Our target was CutA, a divalent-cation tolerance protein from Thiofilum: MTANHLILLTSWPDLTAAQQAAKLFVEQHLAACVKLIPQAQSFYIWDNQLEESTETILIIKTTQQQYQALQETLIRIHPYQVPELIGYPASHGLPAYLAWIEQSTQ

Our starting binder was this nanobody: QVQLAESGGGLVQPGGSLRLSCSASGGTFSKLALGWYRQAPGKQRELVASIYPREDDYTNYADSVKGRFTISRDNVEKRVYLEMNNLKPEDTAVYYCNAIEYRRRYWGQGTQVTVSS

Predicted structure:
Amino acid sequence: MTANHLILLTSWPDLTAAQQAAKLFVEQHLAACVKLIPQAQSFYIWDNQLEESTETILIIKTTQQQYQALQETLIRIHPYQVPELIGYPASHGLPAYLAWIEQSTQ
Amino acid sequence: QVQLAESGGGLVQPGGSLRLSCSASGGTFSKLALGWYRQAPGKQRELVASIYPREDDYTNYADSVKGRFTISRDNVEKRVYLEMNNLKPEDTAVYYCNAIEYRRRYWGQGTQVTVSS
């Protein structure tokens, strides 16, 4: 139980672009792990119309220390003018797994 | 509303080159995330290259085209280009221009590229 570990959600319009982003986050130690779920359907109101799109969801495991650097990188590479990025503290986790997240984001 | 029109497709021999162009009207061109997709017969449409409107014009390329294709944009002429070099038969497809404004996608009608002897 610690507020140091974060689970972040972000959506990308293309799997290829999402894969490139995921590799960058992990290679630069901004994230320990990025899981991709392709073919998600998104529904939202835009310009007073119901819109539907297909996106790839990224589930990112990282730490508080890396959050700002990750956010700055995401803003530079994301195709949306206002990218989806929302995070939750991990309230519980296997201790060895949490330690691995810390080690991987150094 | 963003409207897109492609040009520059055609028949070319293997090893040859083509330059695709896409004009965009409507919207704010300098803020569009732009890309080229292609679809071969019987296959799903795939991203070929994209260029996003950040400080650096961030680009992505499919592995199959890295080193051979180059995407670029001209904000004055409101065009996005795909320079295709060392073309191969497997590059044969309909190529589509794509734009993203906020989260909404817009597509052109496509231009045929055929690489054959």
């Amino acid at each position: 139980m610690t507020a140091n570990h974060l689970i972040l959600l972000t959506s990308w319009p293309d799997l290829t672009a999402a894969q490139q982003a995921a590799k960058l986050f992990v290679e630069q130690h901004l994230a320990a792990c990025v899981k991709l779920i392709p073919q998600a359907q998104s529904f939202y109101i835009w310009d007073n119309q119901l819109e539907e799109s297909t996106e790839t969801i990224l589930i990112i495991k990282t730490t508080q220390q890396q959050y700002q650097a990750l956010q700055e990188t995401l803003i530079r590479i994301h195709p949306y003018q206002v990218p989806e990025l929302i995070g939750y503290p991990a309230s519980h986790g296997l201790p060895a797994y949490l330690a691995w997240i810390e080690q991987s984001t150094q | 509303q963003v409207q897109l029109a492609e040009s520059g497709g055609g028949l070319v021999q293997p090893g040859g080159s083509l330059r695709l162009s896409c004009s965009a009207s409507g919207g704010t061109f300098s803020k569009l995330a732009l890309g080229w997709y292609r679809q071969a017969p019987g296959k799903q449409r795939e991203l070929v290259a994209s260029i996003y409107p950040r400080e650096d014009d961030y680009t992505n390329y499919a592995d199959s085209v890295k080193g051979r294709f180059t995407i670029s944009r001209d904000n004055v002429e409101k065009r996005v280009y795909l320079e295709m070099n060392n073309l191969k038969p497997e590059d044969t497809a309909v190529y589509y221009c794509n734009a993203i404004e906020y989260r909404r996608r817009y597509w052109g009608q496509g231009t045929q590229v055929t690489v054959s002897s």

The site spanned three neighboring patches of the target: P13 to Q20, a helix end and loop from I75 to E84, and strands bearing Y44, W46, E51 and E55. The nanobody's CDR2 lay against target Q20 and I77, while its arginine-rich CDR3 met the aromatic and acidic residues. I'll number each chain sequentially, without an antibody scheme. Every structure here was computed, and every verdict on binding came from those models rather than from measurement.

## Trial 1: Positions 103 and 105

Taken together, R103->Y and R105->Y in CDR3 were predicted to disfavor binding. R103 had formed a salt bridge with target E55, and R105 another with target D14. Losing both charges may have hurt, but the variant could not be placed reliably, so I can't say what the tyrosines did. The starting design remained the current lead.

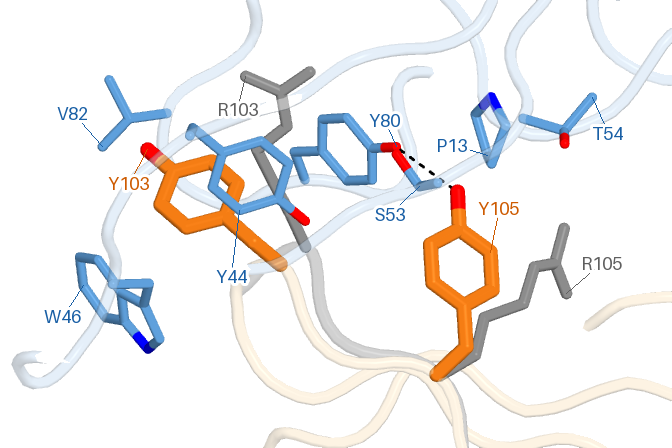
Here are R103->Y and R105->Y, old side chains gray and new ones orange, with target residues including P13, Y44 and Y80 in blue. Each close-up shows one of several predicted models, with close polar atoms joined by dashes; the text goes by what most predictions agree on, which may be fewer bonds.

## Trial 2: Positions 52 and 59

The variant with Y52->G and T59->P in CDR2 was predicted to bind less tightly than the current lead. Y52 had rested against target I77, H78 and P79, while T59 only grazed target Q20. Glycine removes a side chain and proline constrains the backbone, but the modelled placement was too uncertain to explain the loss.

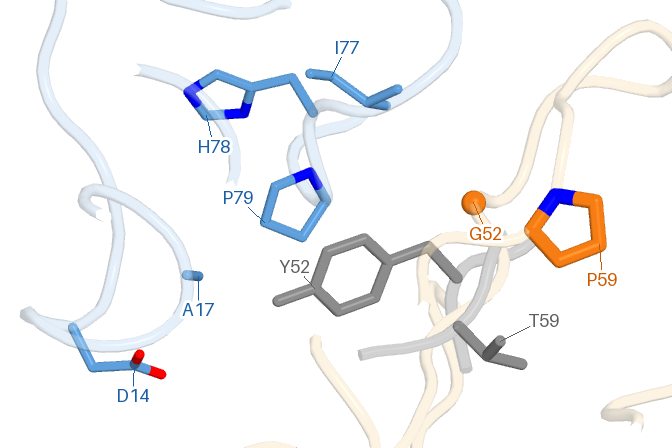
Y52->G and T59->P appear with target I77, H78 and P79.

## Trial 3: Position 102

With Y102->L in CDR3, predicted binding stayed about the same. Leucine kept the tyrosine's contact with target W46 and exchanged target V82 for Q81. The aromatic ring seemed dispensable here, though the substitution was not carried forward.

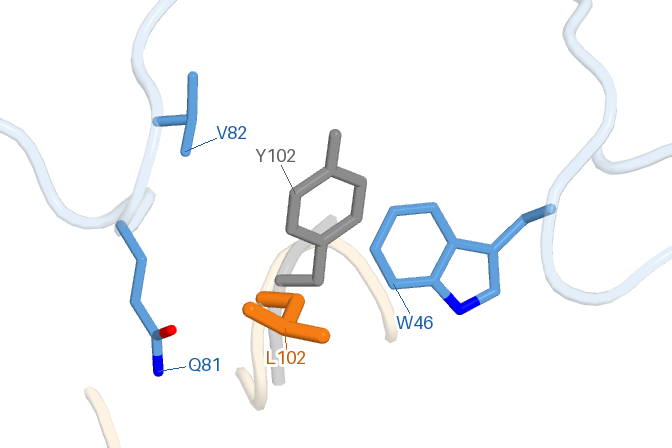
Y102->L is shown with target W46, Q81 and V82.

## Trial 4: Position 103

With R103->Y alone, modelled affinity was retained, and the current lead stood. Tyrosine gave up the salt bridge to target E55 and a backbone hydrogen bond to target Y44, but lay against the target's Y44, W46 and Y80. Aromatic packing may have compensated. That pointed to R105->Y, or the combination, as the trouble in the first trial.

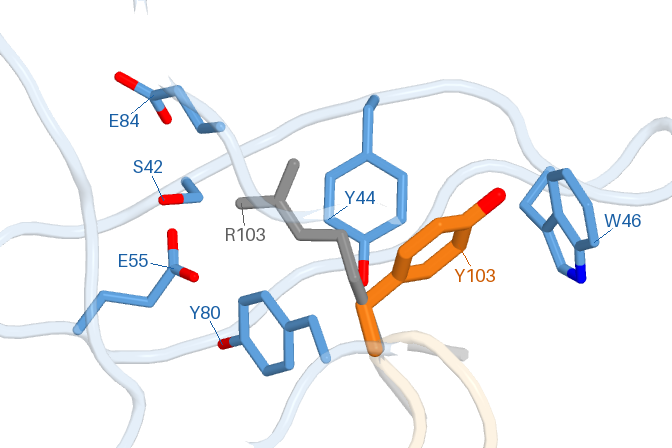
R103->Y appears among target Y44, W46, E55 and Y80.

## Trial 5: Position 31

K31->I in CDR1 seemed to leave predicted affinity intact, and was not kept. Both residues hydrogen-bonded to target Q81 through the backbone, which plausibly made the side chain unimportant. Elsewhere, binder Y102 gained a backbone hydrogen bond to Q81, and binder R105 lost its bond to target P13.

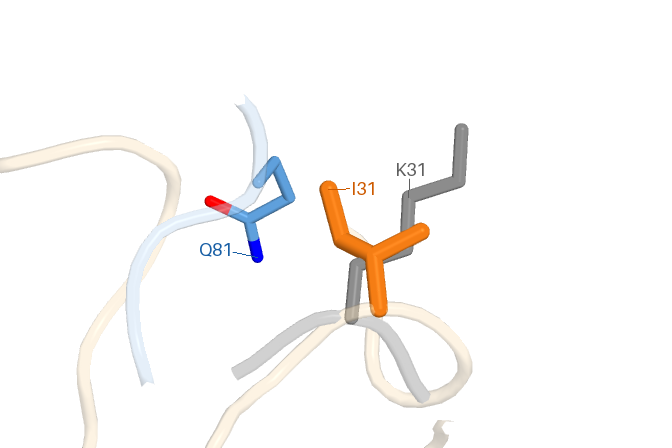
K31->I is shown beside target Q81.

## Trial 6: Positions 52 and 102

If I had to sum up the prediction for Y52->V with Y102->N in a word, it'd be better. Valine still touched target I77 and P79, and asparagine still touched target W46. Binder L47 gained contact with target D14, as did binder R103 with W46. Smaller side chains may have let the surfaces settle together, though neither substitution could be credited alone. Both entered the current lead.

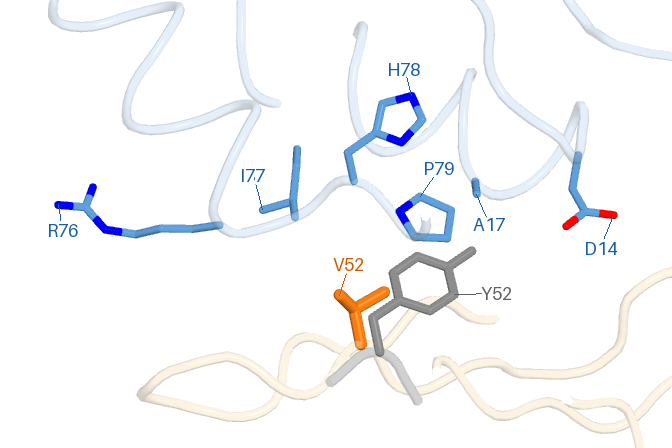
Y52->V appears with target I77, H78 and P79.

## Trial 7: Positions 31 and 58

As a pair, K31->L and Y58->K appeared to disfavor binding in the model. L31 made a backbone hydrogen bond to target Q81. In CDR2, lysine kept the tyrosine's contact with target I77 but lost its packing and hydrogen bond with target Q20, and binder T59 let go of Q20 too. I suspect that loss mattered more, although the pair could not establish it.

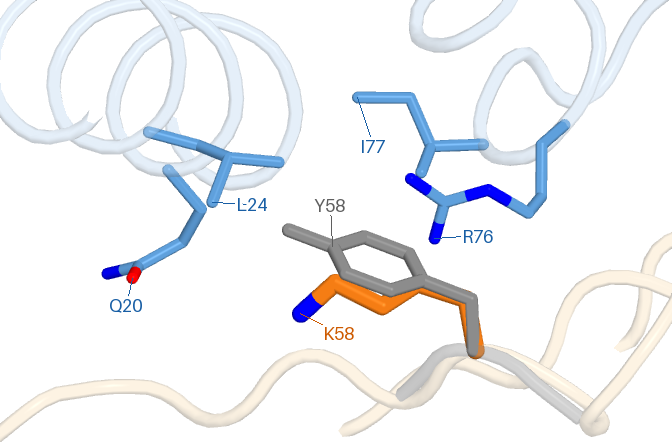
Y58->K is shown with target Q20, L24, R76 and I77.

## Trial 8: Positions 104 and 105

The variant carrying R104->L and R105->Y was predicted to bind less tightly than the current lead. These CDR3 arginines had formed salt bridges with target E51 and D14, respectively. Leucine instead met target W46, while tyrosine lay against target P13 and hydrogen-bonded to target Y80. The binder's framework Y37 also lost hold of D14. The new contacts apparently could not make up for leaving those acids without their partners.

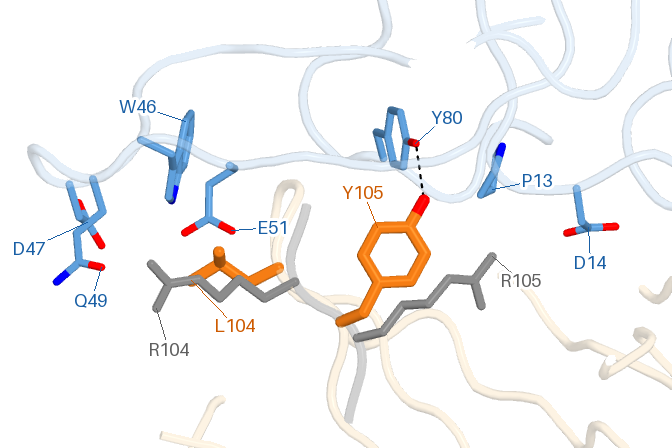
R104->L and R105->Y appear with target P13, D14, W46, E51 and Y80.

## Trial 9: Positions 33 and 54

With A33->I and R54->D, predicted binding deteriorated sharply. Isoleucine in CDR1 touched target P79, as alanine had. In CDR2, however, R54 had hydrogen-bonded to the backbone of target I75, H78 and Y80, whereas aspartate merely brushed target R76. Arginine can donate to several carbonyls at a helix end, and a short, negative aspartate cannot. That seemed the likelier cause, though crowding by isoleucine remained possible.

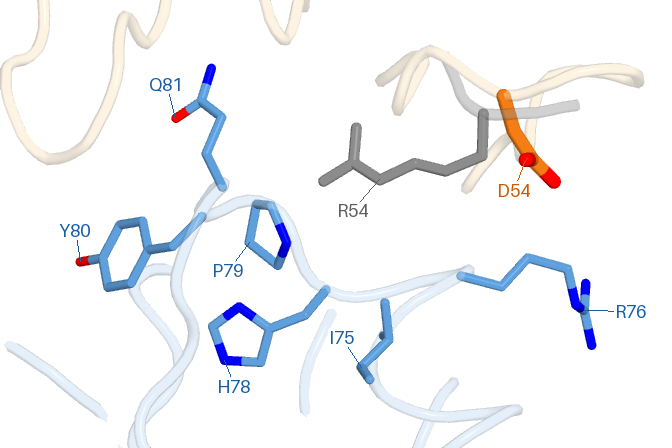
R54->D is shown along target residues I75 to Q81.

## Trial 10: Positions 52 and 58

After V52->P and Y58->G, modelled affinity fell far below that of the current lead. Proline kept contact with target I77 but not P79, while glycine lost target Q20 and scarcely reached I77. Binder R54 also lost its bond to target H78. Despite some new packing nearby, the pair probably disturbed how CDR2 sat on the target.

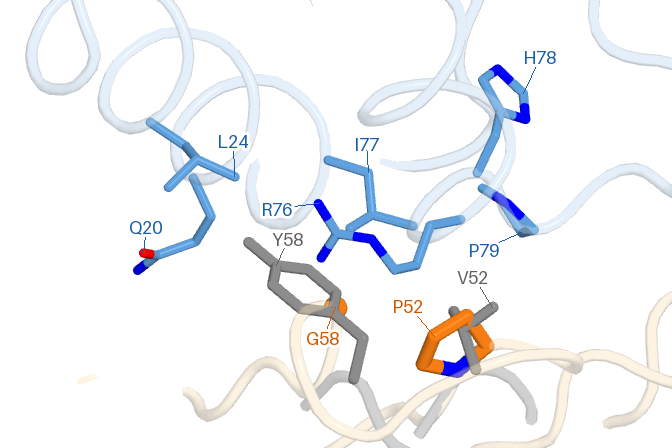
V52->P and Y58->G appear with target Q20, I77 and P79.

## Trial 11: Position 58

Y58->N seemed to diminish predicted affinity. Asparagine still touched target I77, but neither packed against target Q20 nor hydrogen-bonded to it. Binder T59 lost its backbone bond to Q20, and binder N60 lost contact with target A17. This substitution isolated the tyrosine's value, and suggested that a polar group was not enough without the ring's reach and surface.

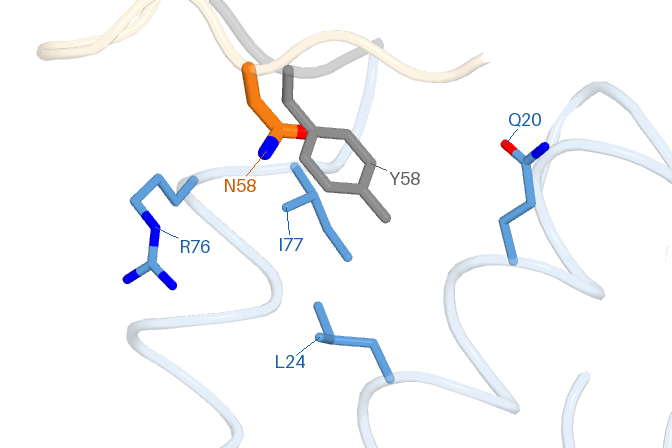
Y58->N is shown with target Q20, L24, R76 and I77.

## Trial 12: Position 100

In a word, the prediction for I100->L in CDR3 was better. Leucine kept contact with target P13 and lost it with target Y80, so its own packing did not explain the gain. Binder K31 and N102, however, both gained hydrogen bonds to target Q81. Moving the side chain's branch point may have let the loops adjust. L100 joined the current lead.

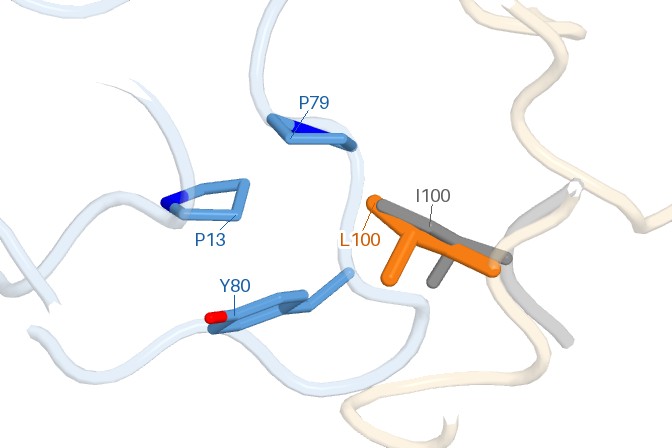
I100->L appears with target P13, P79 and Y80.

## Trial 13: Positions 31 and 59

Taken together, K31->R and T59->Q were predicted to favor binding, and both were carried forward. Each kept an existing backbone hydrogen bond, R31 to target Q81 and Q59 to target Q20. The only new contact was between binder P53 and target P79, which left the gain largely unexplained and its source unassigned.

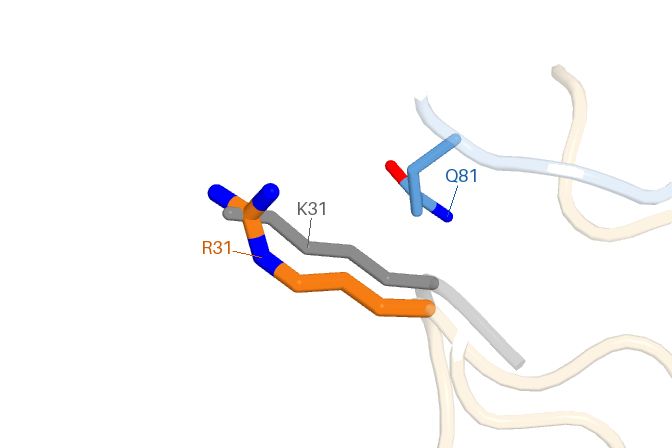
K31->R is shown beside target Q81.

## Trial 14: Positions 58 and 103

The variant with Y58->I and R103->S was predicted to bind far less tightly than the current lead. Isoleucine held on to target I77 but lost Q20. Serine hydrogen-bonded to target Y44 and touched target Y80, but gave up the salt bridges that R103 by then made with target E55 and E84. Weakening two patches at once may explain the size of the drop.

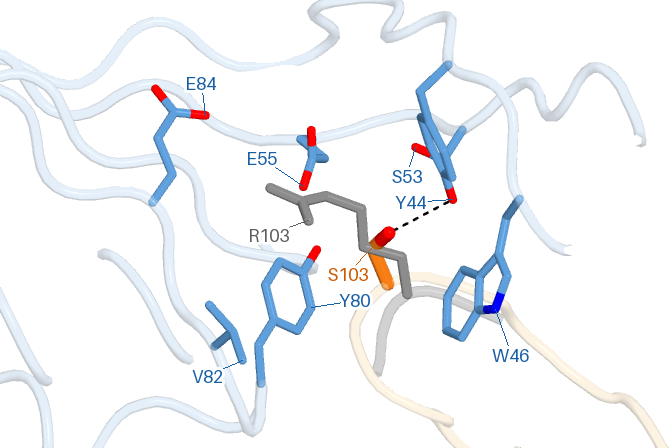
R103->S appears among target Y44, E55, Y80 and E84.

## Trial 15: Positions 100 and 103

With L100->Q and R103->Y, computed binding deteriorated greatly. Glutamine touched target Y80 in place of P13. Tyrosine stayed against target Y44 and Y80 and bonded to the backbone of target V82, but both salt bridges went. Since R103->Y had been neutral earlier, the polar glutamine was a natural suspect. Still, that earlier arginine had no bridge to target E84, so replacing it may have cost more this time.

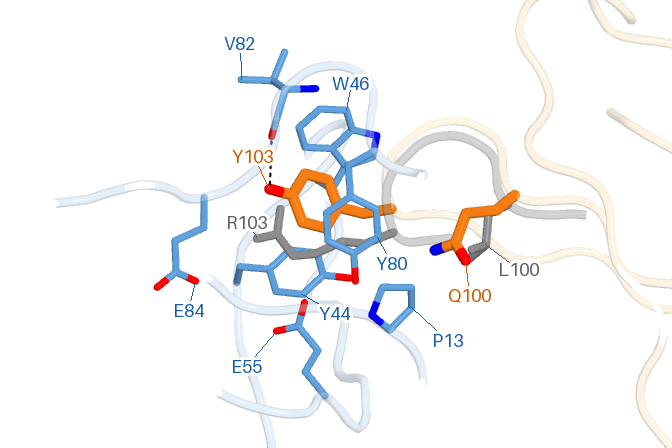
L100->Q and R103->Y are shown with target P13, Y44, E55, Y80 and E84.

## Trial 16: Positions 54 and 58

R54->F with Y58->S left predicted affinity greatly diminished. Phenylalanine leaned on target Y80 and Q81, but could not replace the arginine's hydrogen bonds to the target backbone. Serine lost target Q20 and only skimmed target R76 and I77. The pair seemed to remove both main anchors of CDR2.

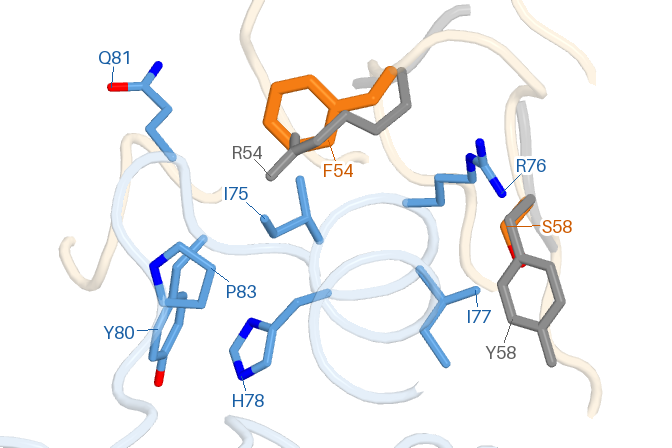
R54->F and Y58->S appear with target I75, R76, I77, Y80 and Q81.

## Trial 17: Positions 53 and 104

P53->G with R104->H seemed to enhance predicted affinity. Glycine in CDR2 gave up the proline's contact with target P79. R104 had touched target W46 and formed salt bridges with target D47 and E51; histidine instead packed against and hydrogen-bonded to both W46 and E51. Binder L100 also gained contacts with target P79, Y80 and Q81. A snugger histidine, a more flexible CDR2, or both could have helped. The pair entered the current lead.

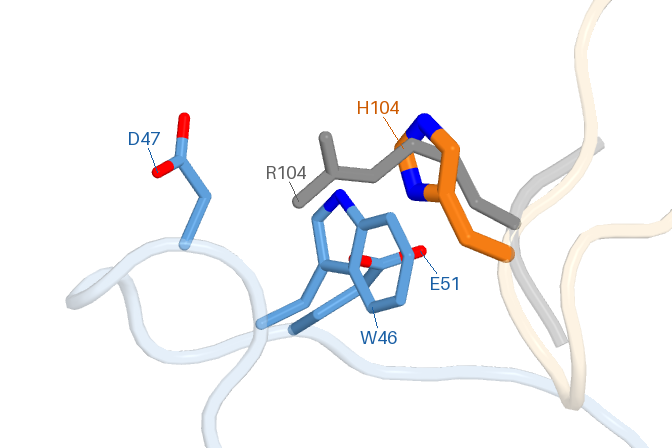
R104->H is shown with target W46, D47 and E51.

## Trial 18: Position 32

My one word for the predicted effect of L32->Y in CDR1 would be neutral. Leucine and tyrosine alike hardly reached target Q81, so the larger ring probably had little to engage. Changes elsewhere went both ways: binder N60 gained a hydrogen bond to target Q20, for example, while binder R54 lost one to target I75. The substitution was not kept.

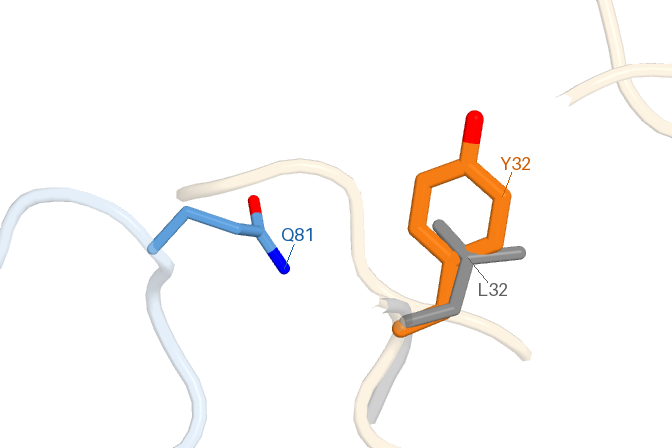
L32->Y appears beside target Q81.

## What the predictions favored

The best design came from trial 17 and carried K31->R, Y52->V, P53->G, T59->Q, I100->L, Y102->N and R104->H. Its predicted binding was far better than the start's, and its interface was modelled with confidence.

Here is its sequence: QVQLAESGGGLVQPGGSLRLSCSASGGTFSRLALGWYRQAPGKQRELVASIVGREDDYQNYADSVKGRFTISRDNVEKRVYLEMNNLKPEDTAVYYCNALENRHRYWGQGTQVTVSS

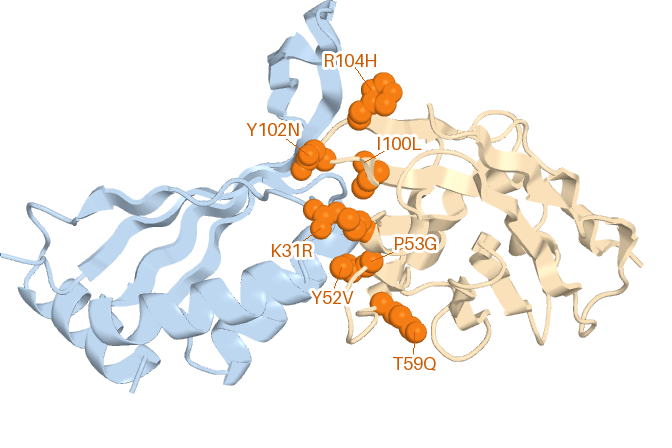
The whole final complex is shown with the target pale blue, the binder pale orange, and side chains that differ from the start as orange spheres.

So what did this target want? In CDR2, the predictions favored arginine at 54, donating hydrogen bonds to the target backbone around H78, and tyrosine at 58, spanning target Q20 and I77. Beside them, valine at 52 and glycine at 53 fitted, though each arrived as half of a pair.

In CDR3, they favored leucine at 100 against target P13, the only gain traced to a single substitution. The best design also offered asparagine at 102 to the backbone of target Q81 and V82, histidine at 104 to target W46 and E51, and arginine at 105, helped by framework Y37, to target D14. Arginine at 103 paired with target E55 and E84, although tyrosine was tolerated there early on. Binder positions 31 and 59 bonded through their backbones, so their side-chain needs were less clear.

The clearest thing to avoid was replacing binder Y58, since every variant that did so fared worse. On the evidence of paired substitutions, the predictions also argued against giving up binder R54 or R105, making position 100 polar, shrinking 103 to serine, or putting glycine or proline at 52.